Q: The target is a MAPEG family protein from Mycosphaerellaceae: MSSPTTPLPLPPYNYSYTSIPLAYGLSILPHAYGLTRLMLATRGQISNSMPRTNLEAWKSKLPTHLWNQLARARGAHLNSLEVFPLFAAAMVAGNVAGLDVKDLNGTAASFFLARGVYMVYYIGVRNEMMAMARTGLWAWSISIPIMALIRAGRKAAENSQ

The starting minibinder is: MDLFGILVDLILAIYLAMFVFFTDDDDDTKEVKKIAKKLLKKVIKRLKKKLKKYLKKEKKRRR

A: All structures and binding effects discussed here are computed predictions, not measurements.

Q: The binder's Leu7 and Leu10 both rest on the target's Phe112, and Leu7 also meets target Leu22. Is predicted binding gained or reduced with L7V and L10V?

A: Greatly reduced, so the starting design remains the running best. Neither valine reaches Phe112, and the binder shifts, taking its Phe4 away from target Tyr15 and Thr18. Valine is hydrophobic but shorter than leucine, so reach probably matters at one or both positions.

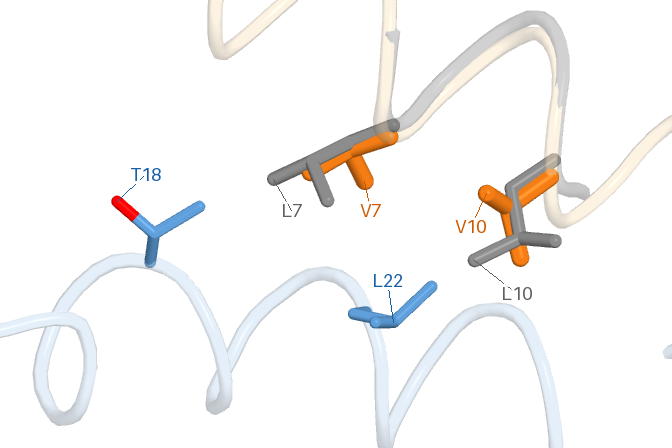
L7V and L10V near target Thr18 and Leu22, with the old binder laid onto the new pose, old side chains gray, new ones orange and target residues blue. Each close-up shows one of several predicted models, with close polar atoms joined by dashes; the text goes by what most predictions agree on, which may be fewer bonds.

Q: The binder's Arg61 lies against target Pro12. Does R61Y strengthen or weaken the modelled complex?

A: It does neither, and the change is dropped. Tyr61 finds no steady partner, and its neighbor Arg62 leaves target Lys102. These contacts seem to contribute little.

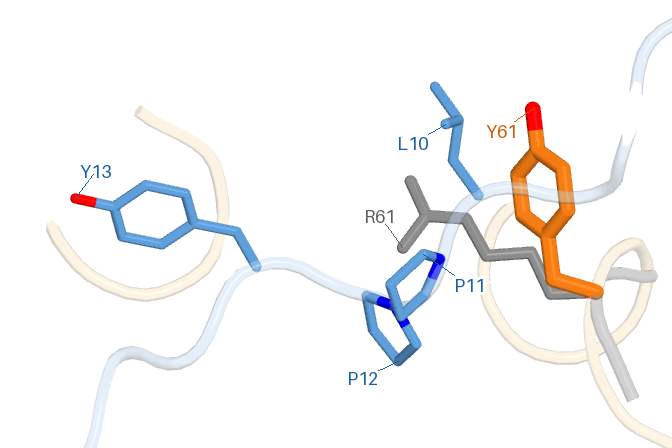
R61Y beside target Leu10, Pro11, Pro12 and Tyr13.

Q: In the binder, Asp2 makes a backbone hydrogen bond to target Tyr15, and Met18 sits among target Leu29, Pro30, Tyr33, Met119 and Ile123. Thr29 grazes target Leu40, and Arg62 adjoins target Lys102. Do D2I, M18Y, T29L and R62W confer improved recognition?

A: No, predicted recognition worsens sharply, and none is kept. The mutant cannot be placed reliably, so contacts offer no explanation. A rigid tyrosine may fit poorly where flexible methionine lay, but any of the changes could be responsible.

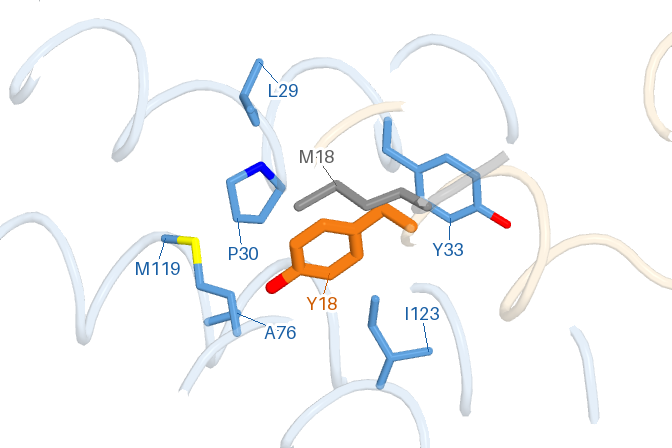
M18Y among target Leu29, Pro30, Tyr33, Met119 and Ile123.

Q: The binder's Phe19 touches target Tyr33 and Thr36, while its Arg62 is near the similarly charged target Lys102. Is binding gained or reduced with F19M and R62F?

A: Neither; predicted binding is about unchanged, and the running best stands. Met19 keeps the same partners, Phe62 moves to target Pro12, and binder Thr23 loses a hydrogen bond to Tyr33. Position 19 apparently can manage without a ring.

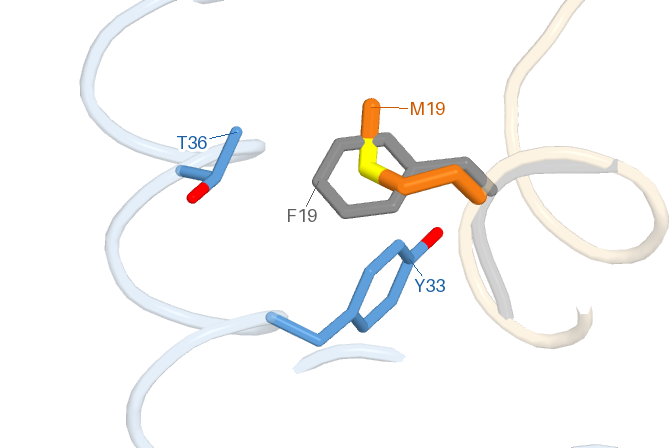
F19M beside target Tyr33 and Thr36.

Q: The binder's Leu3 meets target Tyr15 and Asn105, and its Phe4 covers target Tyr15, Thr18 and Leu22. Do L3M and F4Q, with F19P and R62Q at the positions just discussed, strengthen or weaken the complex?

A: They weaken the predicted complex severely and are discarded. No dependable arrangement emerges. Proline may disrupt the first helix, and glutamine removes a hydrophobic ring, but the effects cannot be separated.

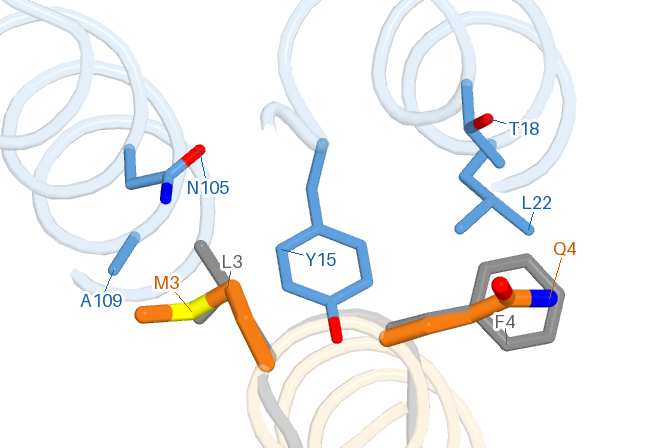
L3M and F4Q near target Tyr15, Thr18, Leu22 and Asn105.

Q: The binder's Phe22 nestles against target Tyr33, Gln69, Val120, Ile123 and Gly124, with backbone hydrogen bonds to Tyr33, Arg37 and Gln69. Does F22H confer improved recognition?

A: Yes, predicted recognition improves, making this the running best. His22 keeps the backbone bonds, still leans on Tyr33 and Ile123, and adds a hydrogen bond to the backbone of Val120. Farther off, binder Leu7 gains target Ser19, and binder Leu10 gains target Leu113. The smaller side chain, the new bond or both may help the helix settle.

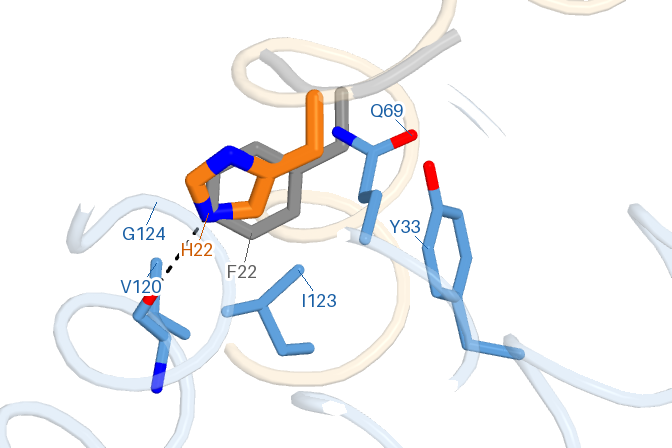
F22H among target Tyr33, Gln69, Val120, Ile123 and Gly124.

Q: With His22 in place, binder Phe19 touches target Tyr33 and Thr36, and binder Glu58 touches target Lys102. Is binding gained or reduced with F19Y and E58Y?

A: Neither; it is computed to be much the same, so both are left behind. The tyrosines keep those partners, and Tyr19 adds a hydrogen bond to Thr36. That bond may only repay the cost of taking the hydroxyl out of water.

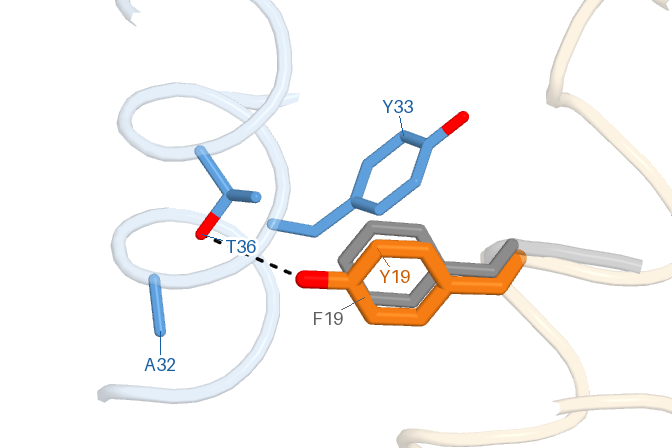
F19Y beside target Ala32, Tyr33 and Thr36.

Q: The binder's Asp2 touches target Tyr15, Val8 touches target Leu22, and Ile11 spans target Leu22, Leu26, Leu29 and Phe112. Binder Met18 has its earlier partners plus target Val120. Do D2A, V8Y, I11L and M18L strengthen or weaken the complex?

A: They weaken it greatly in the prediction, and the running best holds. Leu11 preserves its contacts, but Ala2 and Tyr8 have no steady ones, and Leu18 loses target Pro30, Met119 and Ile123. The salt bridge from binder Asp24 to target Arg37 also goes. Losing methionine's reach is one plausible cause among several.

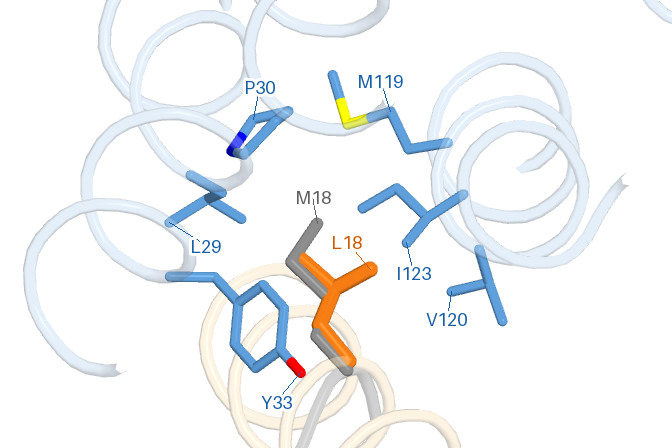
M18L among target Leu29, Pro30, Tyr33, Met119, Val120 and Ile123.

Q: The binder's Ile14 faces target Leu29, Gly116 and Met119. Its Leu3 meets target Tyr15 and Asn105, Val8 meets target Leu22, and Arg61 meets target Pro12. Do L3V, V8M, I14Y and R61I confer improved recognition?

A: No, modelled recognition is far worse, and none carries forward. Tyr14 hydrogen bonds to the backbone of target Phe112 and Leu113, but binder Leu10 loses Phe112. Val3 gives up Asn105, while Met8 and Ile61 only skim the target. A bulky ring facing Gly116 may unseat nearby residues, though that change is not isolated.

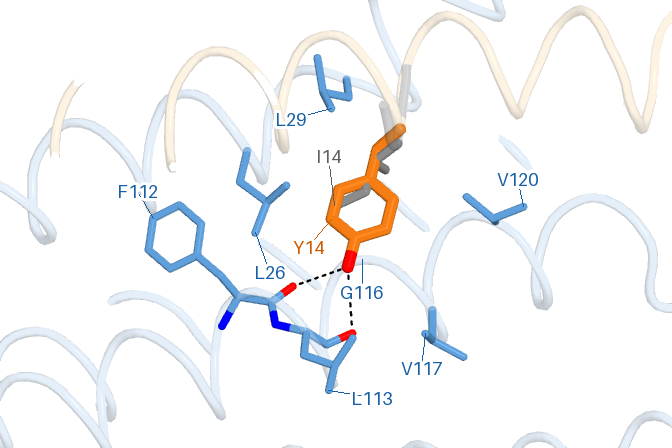
I14Y near target Leu26, Phe112, Leu113, Gly116 and Val120.

Q: The binder's own Tyr15 lies across target Leu29, Ala32 and Tyr33, and its Tyr54 brushes target Asn105. Is binding gained or reduced with Y15Q and Y54Q?

A: Predicted binding is much reduced, so both tyrosines stay. Gln15 retains only Leu29, Gln54 has no lasting contact, and binder Ile11 loses target Leu26. The ring at 15 covered more of the target, making it the likelier loss, although Tyr54 might support the binder's fold.

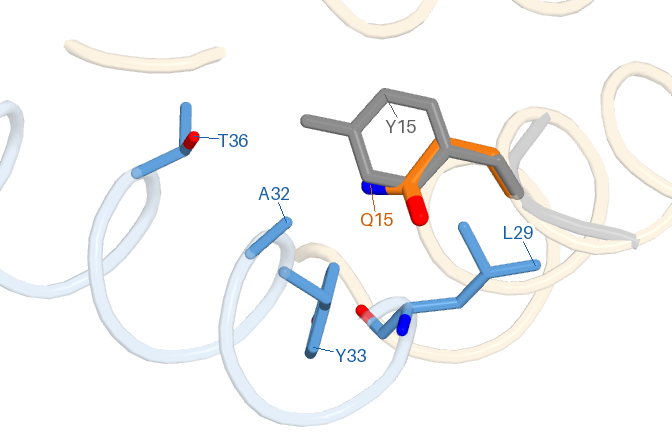
Y15Q beside target Leu29, Ala32, Tyr33 and Thr36.

Q: The binder's Arg62 puts a positive charge near target Lys102. Does R62Q alone strengthen or weaken the complex?

A: It does neither in the prediction and is not adopted. Neutral Gln62 only grazes Lys102. Any repulsion was probably mild, as expected at a mobile chain end.

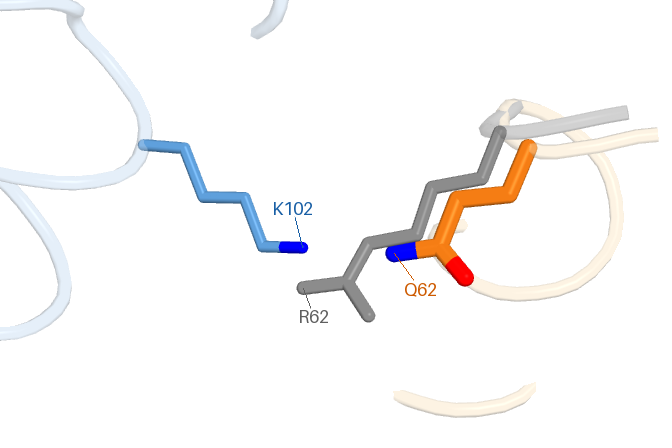
R62Q near target Lys102.

Q: The binder's Leu7 sits between target Ser19, Leu22 and Phe112, and its Arg61 touches target Pro12. Do L7T and R61E confer improved recognition?

A: No, predicted recognition falls steeply, and the mutant is set aside. Its placement is too uncertain to read contacts from. Since position 61 tolerated tyrosine, suspicion falls on the short, polar threonine in a largely hydrophobic site, though the charge reversal could contribute.

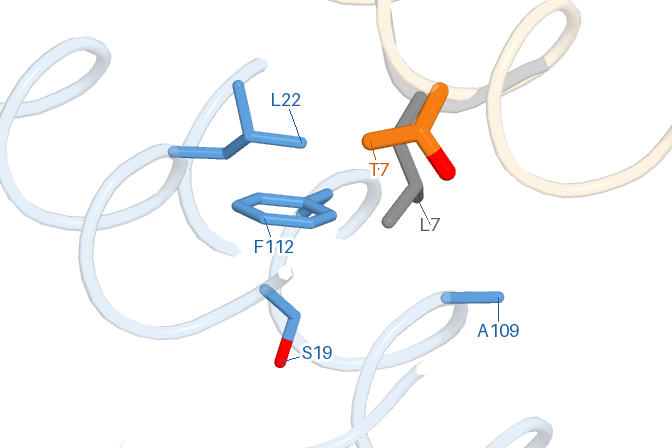
L7T among target Ser19, Leu22, Ala109 and Phe112.

Q: The binder's Leu10 touches target Phe112 and Leu113, and its Ile14 touches target Leu29, Gly116 and Met119. Is binding gained or reduced with L10F and I14T?

A: Gained, by prediction, and both join His22 in the running best. Each keeps its partners, with Phe10 adding Gly116 and Thr14 adding target Leu26. Glycine's lack of a side chain leaves room for a ring, and a smaller residue one helical turn away may help accommodate it. The credit belongs to the pair.

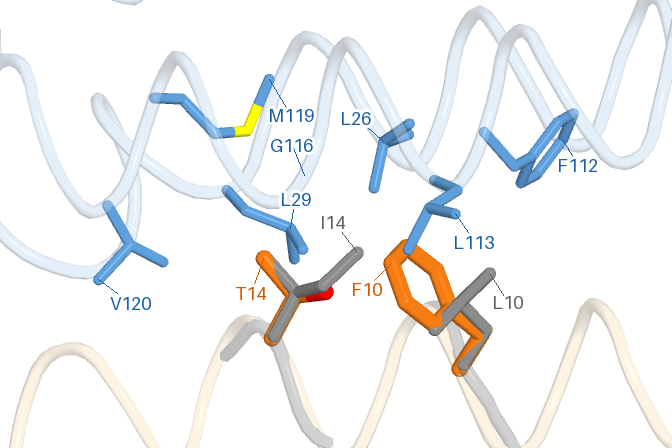
L10F and I14T near target Leu26, Leu29, Phe112, Leu113, Gly116 and Met119.

Q: The binder's Ala17 barely reaches target Val120, whose backbone bonds to binder His22. In the binder's loop, Asp24 pairs with target Arg37 and His65, and Asp28 forms a salt bridge with target Arg43. Do A17I, H22L, D24P and D28Y strengthen or weaken the complex?

A: They strengthen the modelled complex, and all enter the running best. Ile17 presses on Val120, while binder Leu22 fits against target Val120, Ile123 and Gly124 and keeps a backbone bond to Gln69. Pro24 makes only glancing contact, Tyr28 lies on target Leu40 and Arg43, and binder Val32 also reaches Leu40. Added hydrophobic contact seems to outweigh the lost salt bridges and hydrogen bonds, though no single change can be credited.

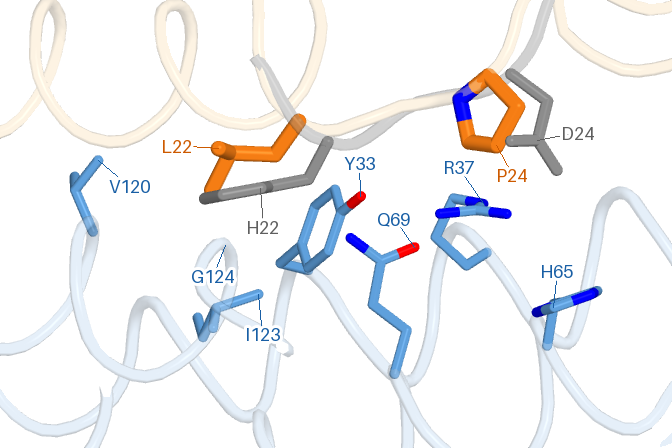
H22L and D24P near target Tyr33, Arg37, His65, Gln69, Val120 and Ile123.

Q: Binder Phe4 now touches target Tyr15 and Leu22, and Leu7 touches target Ser19, Leu22 and Phe112. Binder Tyr15 covers target Leu29, Ala32 and Tyr33 and bonds to Thr36, while binder Thr23 bonds to target Tyr33 and meets Arg37. Do F4Y, L7V, Y15M and T23Q confer improved recognition?

A: No, computed recognition is far poorer, so the running best is unchanged. Without a trustworthy bound structure, the cause is unclear. The result does echo the earlier mutants that shortened binder Leu7 or removed the ring at 15.

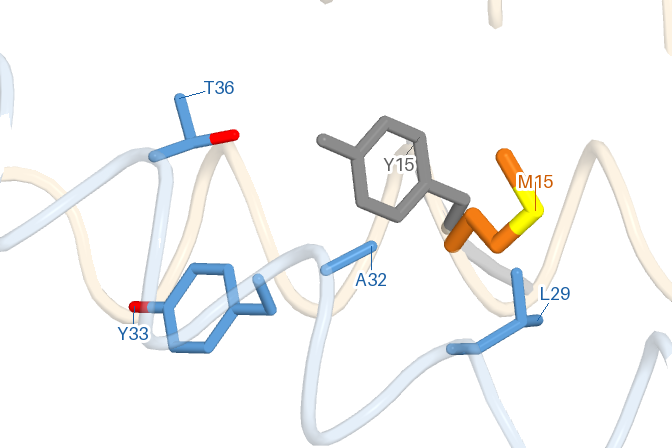
Y15M near target Leu29, Ala32, Tyr33 and Thr36, with the mutant laid onto the earlier design's pose.

Q: The binder's Arg61 still rests on target Pro12. Is binding gained or reduced with R61Y in this running best?

A: Neither; expected binding stays about level, and arginine remains. Tyr61 meets target Pro9 and hydrogen bonds to the backbone of target Leu10, apparently exchanging one peripheral contact for others of similar worth.

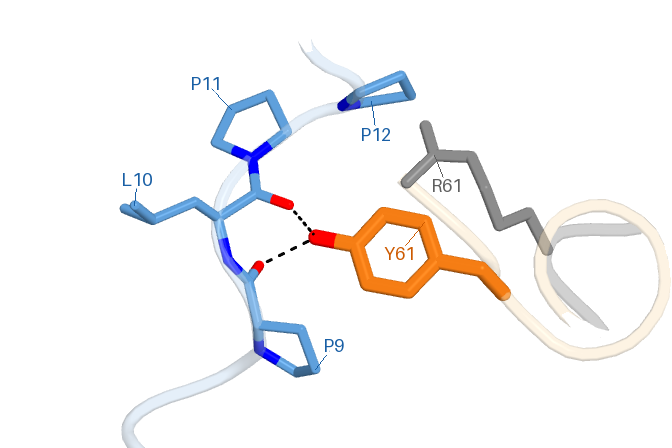
R61Y beside target Pro9, Leu10, Pro11 and Pro12.

Q: The binder's Asp2 just brushes target Tyr15, with Arg61 again on target Pro12. Do D2S and R61Y together strengthen or weaken the complex?

A: They do neither, as modelled, and are not retained. Ser2 settles against target Tyr15, and Tyr61 lies along target Pro9 through Pro12. Extra contact between these probably flexible chain ends seems to bring little.

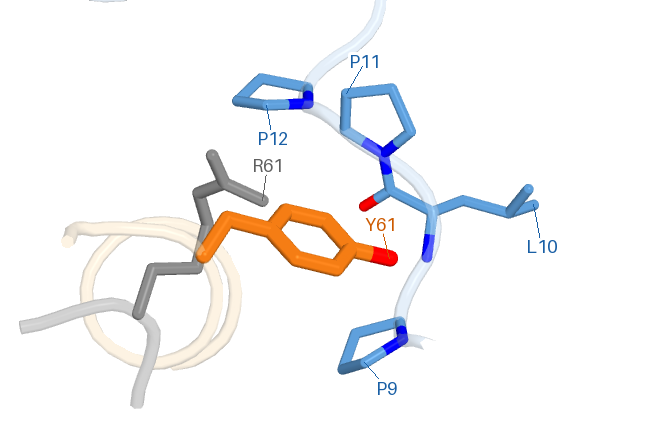
R61Y in this mutant, with target Pro9, Leu10, Pro11 and Pro12.

Q: Which design is best overall?

A: The one carrying L10F, I14T, A17I, F22L (by way of histidine), D24P and D28Y. It has a confidently modelled interface and is predicted to bind far better than the start: MDLFGILVDFILATYLIMFVFLTPDDDYTKEVKKIAKKLLKKVIKRLKKKLKKYLKKEKKRRR

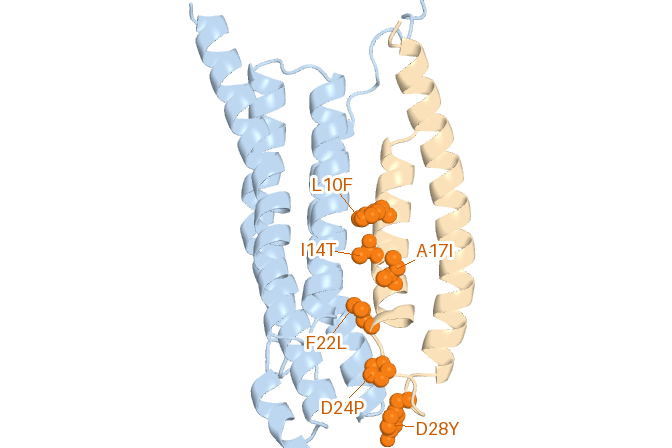
The whole final complex, with the target pale blue, the binder pale orange and side chains that differ from the start as orange spheres.

Q: What does this target want from a binder?

A: The predictions favor a long, mostly hydrophobic helical face. The binder's Leu3, Phe4, Leu7, Val8 and Ile11 cover the patch around target Tyr15, Leu22 and Phe112. Farther along, an aromatic residue at binder position 15 and a flexible methionine at 18 engage target Leu29 and Tyr33, while position 19 accepts phenylalanine, methionine or tyrosine.

Opposite target Gly116, they favor binder Phe10 paired with a small Thr14. At binder position 22, histidine does better than phenylalanine, and leucine is favored in combination with Ile17, Pro24 and Tyr28, a set that extends contact over target Val120 and Leu40. The loop's salt bridges appear replaceable, and the changes tried alone at binder positions 61 and 62 make little difference.

The predictions disfavor mutants that shorten the binder's Leu7, remove its ring at 15, put a bulky ring at 14, replace Met18 or place proline within the first helix. Each of those changes comes with others, so these cautions are inferences.